# Remodelling a minibinder interface on a Nocardia vinacea dehydratase-domain protein

## The problem the site poses

The target is a FAS1-like dehydratase domain-containing protein from Nocardia vinacea. Its site asks for several kinds of chemistry at once. Helices present a greasy surface that includes F26, A29, L30, V59, L63 and M64, with charged D67 and R79 nearby. Alongside runs a strand, L87 to H91, whose backbone can hydrogen-bond with a partner. A loop region around N34, Y37, H48 and V52 forms a further contact area. A 75-residue binder has to cover the oily parts without leaving the polar ones unsatisfied.

All structures and binding outcomes below are computed, not measured, so experiments could disagree.

Target sequence: MNTDFRGRVYPVTRAYEVSREKIREFASALGDDNPAYHDVAAARALGHPDLVAPPTFLVTLTLMADDRAMSDPEFGLARARLMHRDLNFTHLRPVHAGDALTLAQTITRIDDLGGHGVFAFRTEIRSTDDELVCVATSSFVQRAEAPVVAEVA

Starting binder sequence: QKVIKLDDDGDYELIIDREKNDDGSLTVYFTFVNKDGDVMRLPFKTYPNKDNPFLPKIESIPEEGYAPVSVTFPN

Co-folded model of the target and the binder:
């Protein structure tokens, strides 16, 4: 993989408006029927200003952000050997319908560990009034190529 | 299987498959597809939390060598 990408800072994204219908669509797709994902009155009864997004909802934004590097031919990712190492969302507060969110992403790691390529992203997710809502970190492994060396008889 | 369009141009999709397990947990597969047809798959298991819908327990599915998907809140 191209280590010139290490430390690359991507432009802050255009604001994404979190809608009630997208939250409902995502929660329905997960099969989680908790009323706070679907019914505004239920969410407000729990003290939220509007529908609560499931905690994995931000994956709908961060996977596209990660793909800016991962789909770049100059990055040099061999996708056939790719595995997702981990994904973490550290929420400072829940995401709600009505939030407008921007993503500021950095490639924080590109390392070679015994022929395995390890790379990672850090994405700061902010409301348009500059409140930090969540920090997402994701890491990946490009597995080493299988040895092509012929066996020694 | 549910397909979610991630952008207005239709360049990105998230495919969500889930299975309900006997213990009430859900086995979930996120399959991300970009405009070039490149695919990234994120399998995990989630345990819905009736008392706090924002804090379900999430476990990675280790059989494909993937690490856990995790969610953290301050306090």
């Amino acid at each position: 993989m191209n280590t010139d990408f290490r430390g690359r800072v991507y432009p802050v994204t255009r604001a994404y408006e979190v809608s009630r219908e997208k939250i409902r669509e995502f929660a329905s797709a997960l099969g989680d029927d908790n009323p706070a994902y679907h019914d505004v009155a239920a969410a407000r009864a729990l003290g939220h200003p509007d529908l609560v997004a499931p905690p994995t909802f931000l994956v709908t934004l961060t996977l596209m952000a990660d793909d800016r590097a991962m789909s770049d031919p100059e990055f040099g990712l061999a996708r056939a050997r790719l595995m997702h190492r981990d994904l973490n969302f550290t929420h400072l507060r829940p995401v709600h319908a009505g939030d407008a969110l921007t993503l500021a992403q950095t490639i924080t790691r590109i390392d070679d560990l015994g022929g395995h390529g390890v790379f990672a992203f850090r994405t700061e997710i902010r409301s348009t009034d500059d409140e930090l809502v969540c920090v997402a970190t994701s890491s990946f492994v490009q597995r080493a190529e299988a040895p092509v060396v012929a066996e020694v008889a | 299987q549910k397909v979610i369009k991630l952008d207005d141009d239709g360049d990105y999709e998230l495919i969500i498959d889930r299975e309900k397990n006997d213990d009430g947990s859900l086995t979930v597969y996120f399959t991300f597809v970009n405009k070039d047809g490149d695919v990234m798959r994120l399998p995990f298991k989630t345990y819905p939390n009736k008392d706090n819908p924002f804090l379900p327990k999430i476990e990675s599915i280790p059989e494909e060598g993937y690490a856990p998907v995790s969610v953290t809140f301050p306090n």

Each candidate is compared with the incumbent, the best design so far.

## F30->M, F54->W, P56->S

F30, on a central binder strand, lies against the target's F26, L30, T56 and V59. F54, in a loop, reaches V52, P54, P55, H91 and P94, while nearby P56 touches P55. The candidate changes all three.

In this variant, recognition of the target is predicted to be improved over the starting design, and the three changes are carried forward. M30 keeps F26 and V59, W54 settles against H48, V52 and P94, and S56 still meets P55. Tryptophan's broad aromatic surface may suit that pocket, but the changes come together and none can be credited alone.

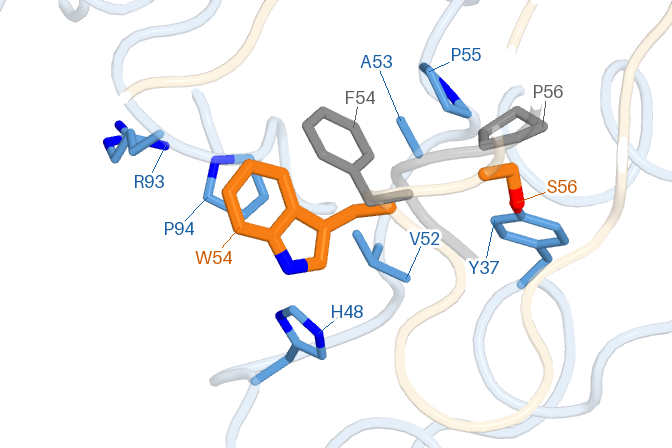
F30->M, F54->W, P56->S: close-up of F54->W and P56->S near the target's H48, V52, P55 and P94, with old side chains gray, new ones orange and target residues blue. Each close-up shows one of several predicted models, with close polar atoms joined by dashes; only those that persist from model to model count as bonds in the text.

## P48->I

P48 sits in a binder loop and rests against the target's D32. Isoleucine replaces its compact ring with a longer, flexible greasy chain.

What P48->I produces, where the target is concerned, is predicted to be essentially unaltered binding; the incumbent stays. I48 has no lasting contact with the target. An oily side chain has little to offer a charged aspartate, which may be why losing this contact costs so little.

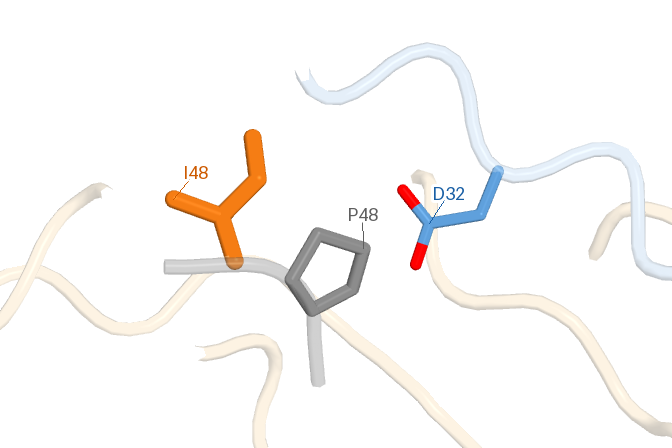
P48->I, shown beside the target's D32.

## D38->S, L42->F, P74->A

D38, on a binder strand, forms a salt bridge with the target's R79. L42, in the following loop, covers L63, and P74, near the binder's C-terminal end, touches L92. All three change here.

The thing to know about this trio is that it is predicted to leave the interaction with the target about as it was, so the incumbent is retained. S38 hydrogen-bonds to R79 while the binder's D36 takes up a salt bridge with it. F42 covers L87 as well as L63, and A74 gains a backbone hydrogen bond with H91. Contacts to D67 from F32 and N34 disappear, so gains and losses may roughly cancel.

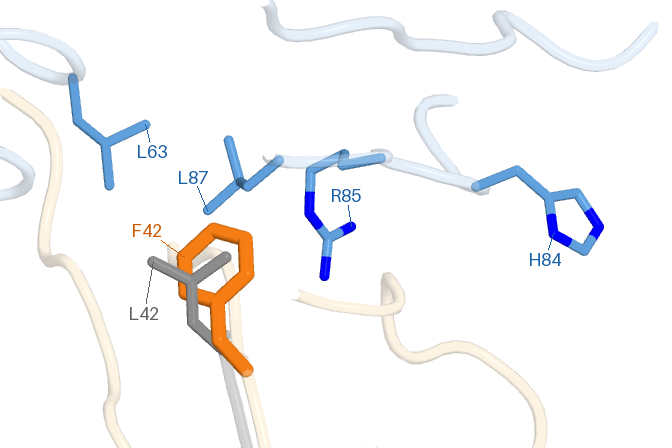
L42->F, shown with the target's L63, H84, R85 and L87.

## Y12->F, N34->Q, F73->I

Y12, in a loop, lies against the target's M64 and D67 and hydrogen-bonds to D67. The binder's N34, on a strand, also hydrogen-bonds to D67. F73, near the C-terminal end, covers P55 and H91. The candidate alters all three.

Recognition of the target is predicted to be poorer than in the incumbent, which remains in place. F12 keeps its hydrophobic contact but has no hydroxyl to hydrogen-bond with D67. Q34 turns to R79 instead, and I73 only grazes H91. Leaving charged D67 without either hydrogen bond is a plausible cost, though the trial does not separate it from the loss of the aromatic ring at 73.

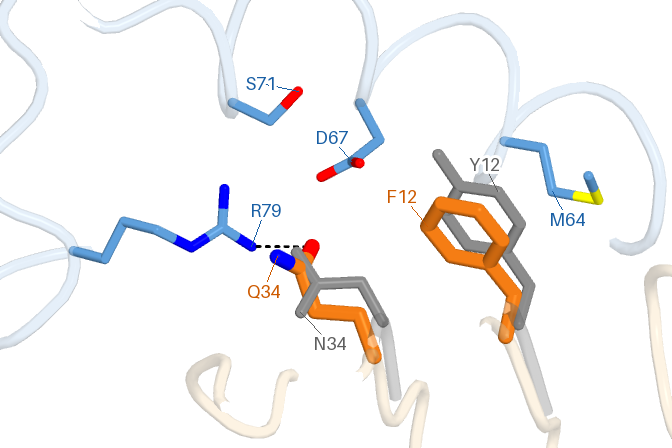
Y12->F and N34->Q, shown with the target's M64, D67, S71 and R79.

## K5->M, I16->E, I58->A

K5, on the first strand, uses its backbone to hydrogen-bond to the target's K22. I16, on the second, is buried against F26, A29 and L30, and I58, on a later strand, covers T56. These become methionine, glutamate and alanine.

What the set produces is predicted to be much weaker binding, and the incumbent stands. M5 retains the backbone bond, but E16 holds only A29 and A58 has little left at T56. Placing a negative charge on an oily patch is the likeliest penalty; the shortened residue 58 may add to it.

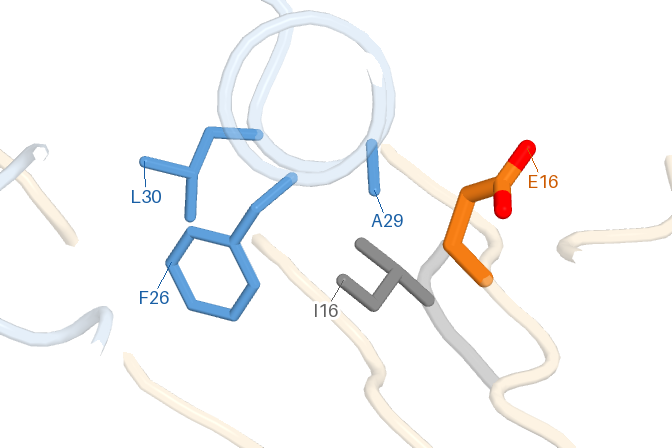
I16->E, shown against the target's F26, A29 and L30.

## I4->K, I16->E, N34->S

I4, on the first strand, lies over the target's E25 and F26. I16 covers F26, A29 and L30, and the binder's N34 hydrogen-bonds to D67. The candidate puts charges at the first two positions and a shorter polar residue at the third.

The thing to know about this combination is that it is predicted to weaken the interaction severely, so it is not adopted. K4 and S34 make no lasting target contact, and E16 keeps only A29. Contacts from neighbouring K2, K5 and L6 are lost too. Charges replacing greasy side chains probably account for much of this, but the individual shares are unknown.

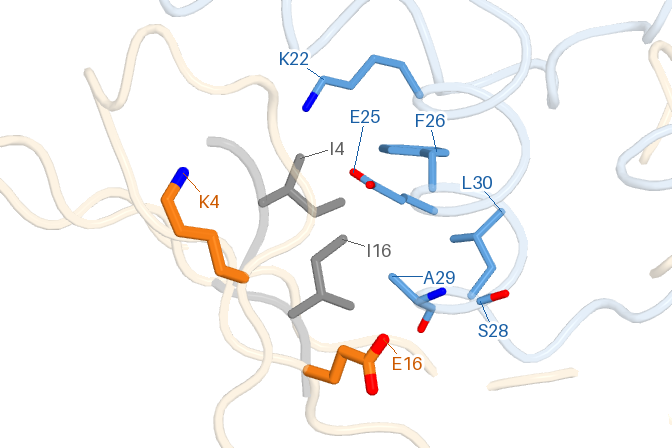
I4->K and I16->E, shown with the target's K22, E25, F26, A29 and L30.

## R18->H

R18, on the second strand, lies along the target's L30 and G31. This candidate changes only that residue, to histidine.

With R18->H, recognition of the target is predicted to be improved over the incumbent, and the change is carried forward. H18 keeps L30 and G31, and its side chain adds a hydrogen bond to the backbone of A29. A smaller, partly aromatic polar residue seems able to serve both the greasy surface and the exposed backbone.

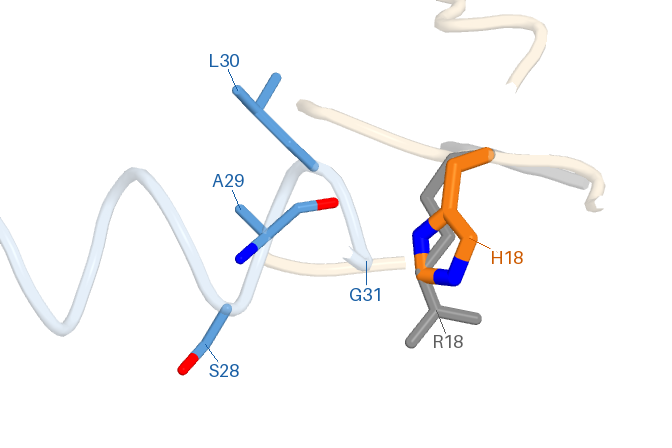
R18->H, shown with the target's S28, A29, L30 and G31.

## K50->P

K50, in a loop, contributes a backbone hydrogen bond to the target's N34. Proline replaces it.

What K50->P produces is predicted to be binding much like before, and the incumbent stays. P50 loses the bond and gains no lasting contact of its own. W54 moves from H48 towards R93, and L26 reaches G31, shifts that may compensate.

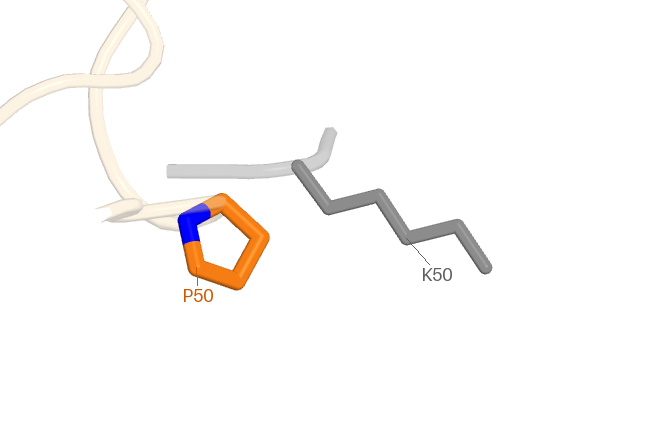
K50->P, with the old binder laid onto the new pose; no target residue is close enough to be drawn.

## T46->I, P62->E, F73->Y

T46, on a strand, and P62, in a loop, have no lasting target contact. F73 covers the target's H91. All three change together.

The thing to know about this set is that it is predicted to leave the interaction essentially alone; the incumbent is kept. I46 gains L30, E62 remains uninvolved, and Y73 still covers H91. Tyrosine preserves the aromatic ring, which may explain its easy acceptance.

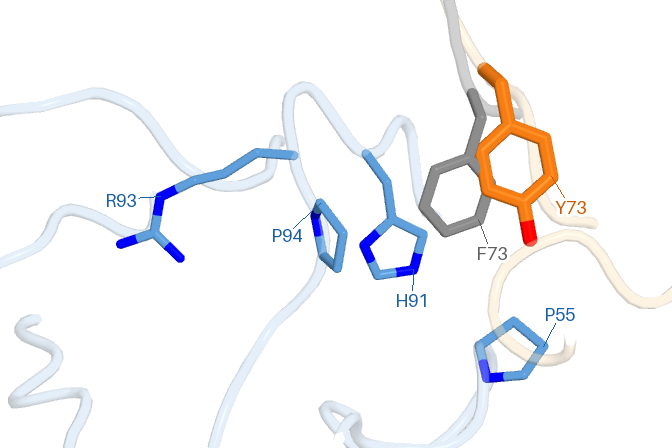
F73->Y, shown with the target's P55, H91, R93 and P94.

## K5->D, P53->S, W54->K

K5 offers its backbone to the target's K22. P53, in a loop, touches N34 and Y37 and makes a backbone hydrogen bond to Y37. Its neighbour W54 covers H48, V52 and P94. The candidate makes all three polar or charged.

Recognition of the target is predicted to be poorer than in the incumbent, which is retained. D5 keeps the backbone bond, whereas S53 has only a glancing contact with L46 and K54 has none that lasts. Losing greasy surface at two adjacent positions is the probable cause.

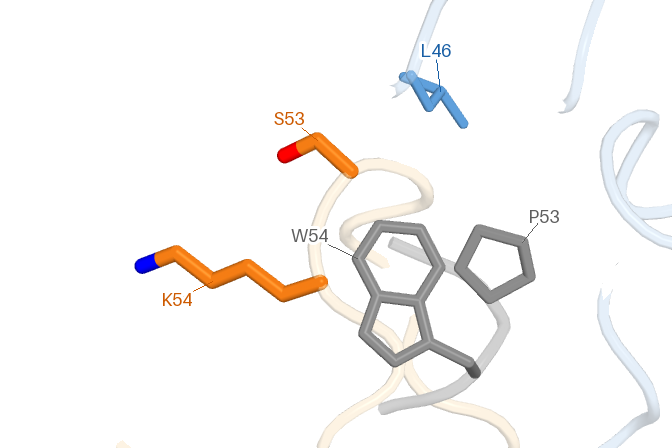
P53->S and W54->K, with the old binder laid onto the new pose near the target's L46.

## P53->L, Y66->F, P68->A

P53 makes the same contacts with the target's N34 and Y37. Y66, in another loop, merely grazes H84, while P68 covers R85 and D86 and shares a backbone hydrogen bond with L87. All three are replaced.

What this trio produces is predicted to be weaker binding, so the incumbent remains. L53 shifts to V52 and gives up N34 and Y37. F66 stays peripheral, and A68 keeps its backbone bond, adding one with R85, but loses its side-chain packing. Greasiness alone may not replace proline at 53, though P68->A could also contribute.

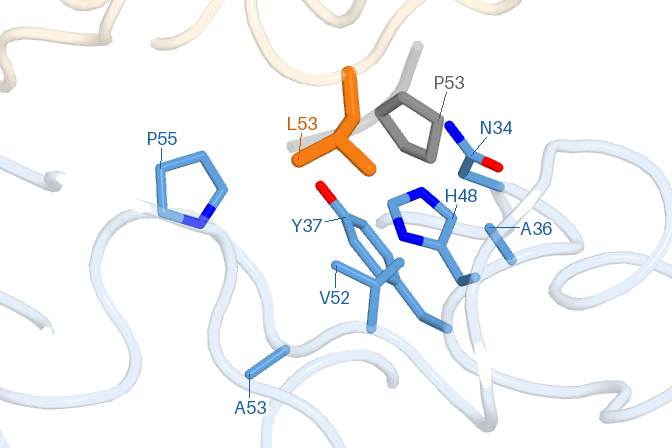
P53->L, shown with the target's N34, Y37, H48, V52 and P55.

## F32->V

F32, on the central strand, spreads over the target's L63, M64 and D67. Valine, the only change here, is much smaller.

The thing to know about F32->V is that it is predicted to weaken the interaction with the target; the incumbent holds. V32 reaches only L63, and D38 loses its salt bridge with R79. The simplest reading is that valine is too small to cover this surface.

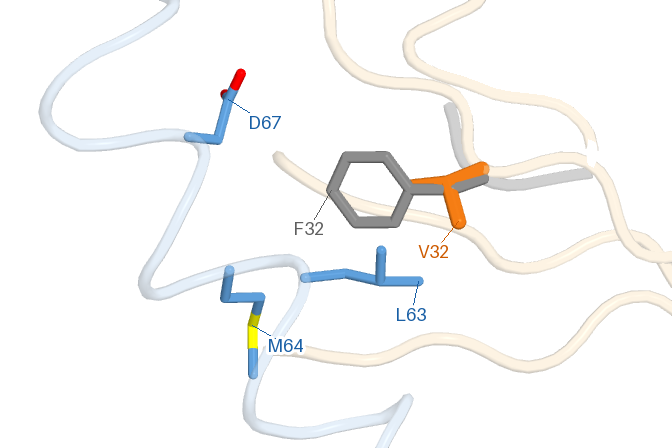
F32->V, shown with the target's L63, M64 and D67.

## N49->Y, P53->V, S70->M

N49, in a loop, skims the target's N34. P53 holds N34 and Y37, and S70, on the last strand, pairs its backbone with L87 and F89 while hydrogen-bonding to N88. The candidate enlarges 49 and 70 and puts valine at 53.

Recognition of the target is predicted to be far poorer than in the incumbent, which stays. Y49 gains nothing clear, and V53 only brushes H48. M70 keeps the backbone pairing but trades its hydrogen bond to N88 for simple contact. Lost polar matching at 70 and lost anchoring at 53 may both matter.

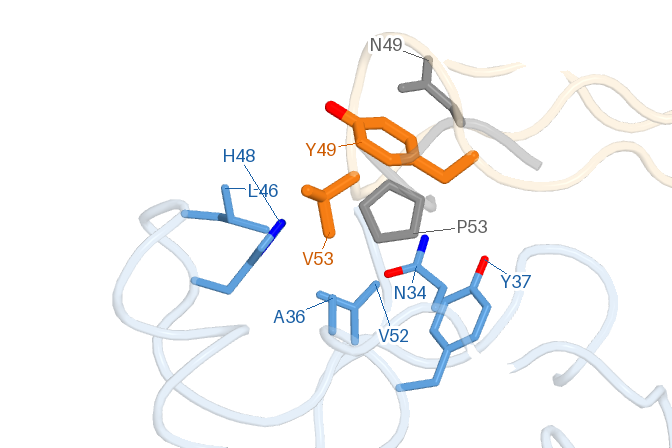
N49->Y and P53->V, shown with the target's N34, Y37, L46, H48 and V52.

## F73->Y

This candidate tests F73->Y alone. The phenylalanine covers the target's H91.

What F73->Y produces is predicted to be nearly unaltered binding, and the incumbent is kept. Y73 covers H91 and also P55. The ring is preserved, and the added hydroxyl has no recorded hydrogen bond to the target, consistent with little change.

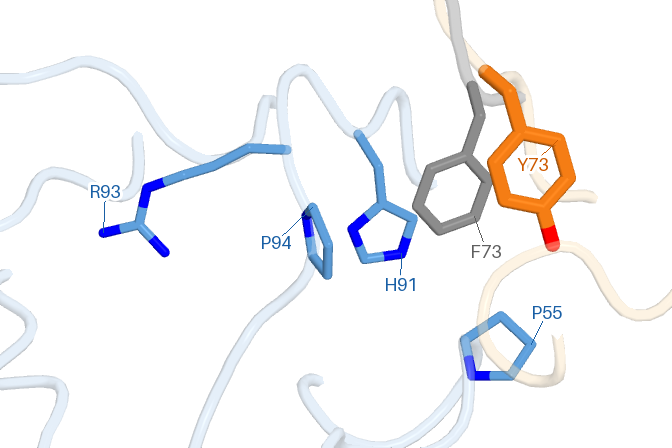
F73->Y as a single change, shown with the target's P55, H91, R93 and P94.

## R41->K

R41, on a strand, has no lasting contact with the target. Lysine keeps its positive charge.

The thing to know about R41->K is that it is predicted to leave the interaction about the same, so the incumbent stays. K41 only skims H84. A like-charged swap at a peripheral position gives little reason to expect more.

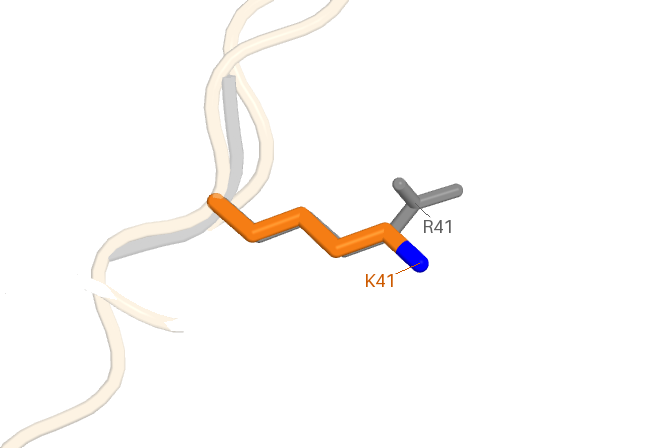
R41->K, where no target residue is close enough to be drawn.

## L6->V, L14->A, K50->R

L6, in a loop, covers the target's T60 and M64. L14, on the second strand, meets F26, and K50 gives its backbone hydrogen bond to N34. All three change.

Recognition of the target is predicted to be poorer than in the incumbent, which is not replaced. V6 and R50 keep their contacts, but A14 loses F26, and F32 gives up M64 and D67. Trimming two greasy side chains may loosen the packing, though the trial does not isolate either.

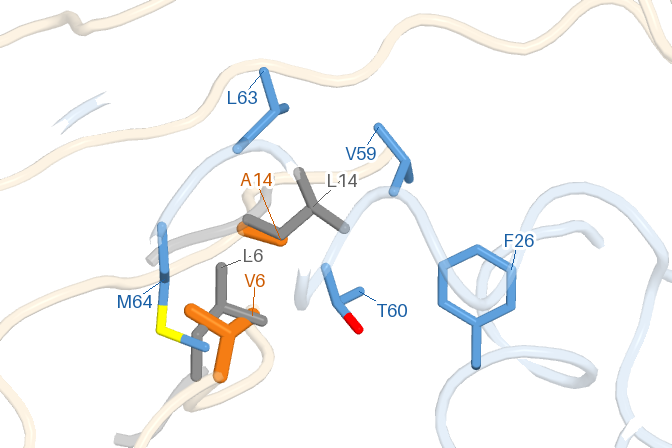
L6->V and L14->A, shown with the target's F26, V59, T60, L63 and M64.

## The final design

The overall best is the starting design with R18->H, F30->M, F54->W and P56->S. It is predicted to bind better than the start.

Final binder sequence: QKVIKLDDDGDYELIIDHEKNDDGSLTVYMTFVNKDGDVMRLPFKTYPNKDNPWLSKIESIPEEGYAPVSVTFPN

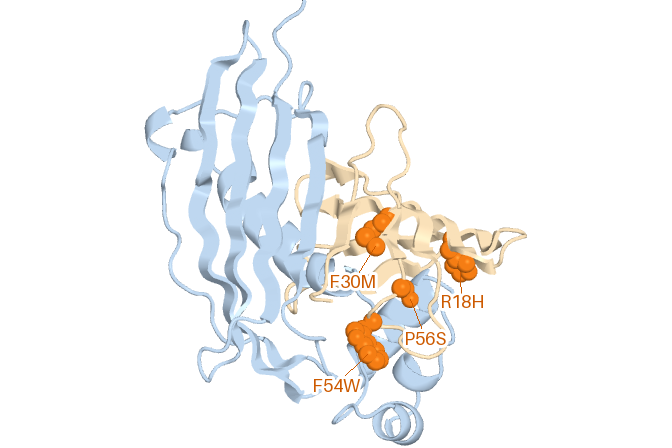
The whole final complex, with the target pale blue, the binder pale orange and the side chains that differ from the start as orange spheres.

## What this target wants from a binder

The predictions favor a greasy core facing the target's helices. F32 has the clearest support: valine alone weakens predicted binding, so a large aromatic side chain looks valuable there. I4, I16 and L14 appear to want hydrophobic bulk, and charge at 4 or 16 is best avoided, although those trials mix several changes. M30 is compatible with the best design.

At position 18, histidine is the best-supported choice, combining contact with L30 and G31 and a hydrogen bond to the backbone of A29. Near D67, Y12 and N34 are worth keeping for their hydrogen bonds, with the caveat that their replacements were never tested alone.

In the loops, proline at 53 and tryptophan at 54 belong to the favored design. Serine, leucine and valine at 53 all appear only in weaker candidates, as does lysine at 54. Position 73 accepts phenylalanine or tyrosine, while isoleucine appears only in a weaker combination. On the last strand, small, polar S70 suits N88 while its backbone pairs with the target.

Positions 41 and 48 look tolerant, and 50 accepts proline despite losing a backbone bond. The predictions favor leaving the core and the P53 anchor intact and exploring these edges instead.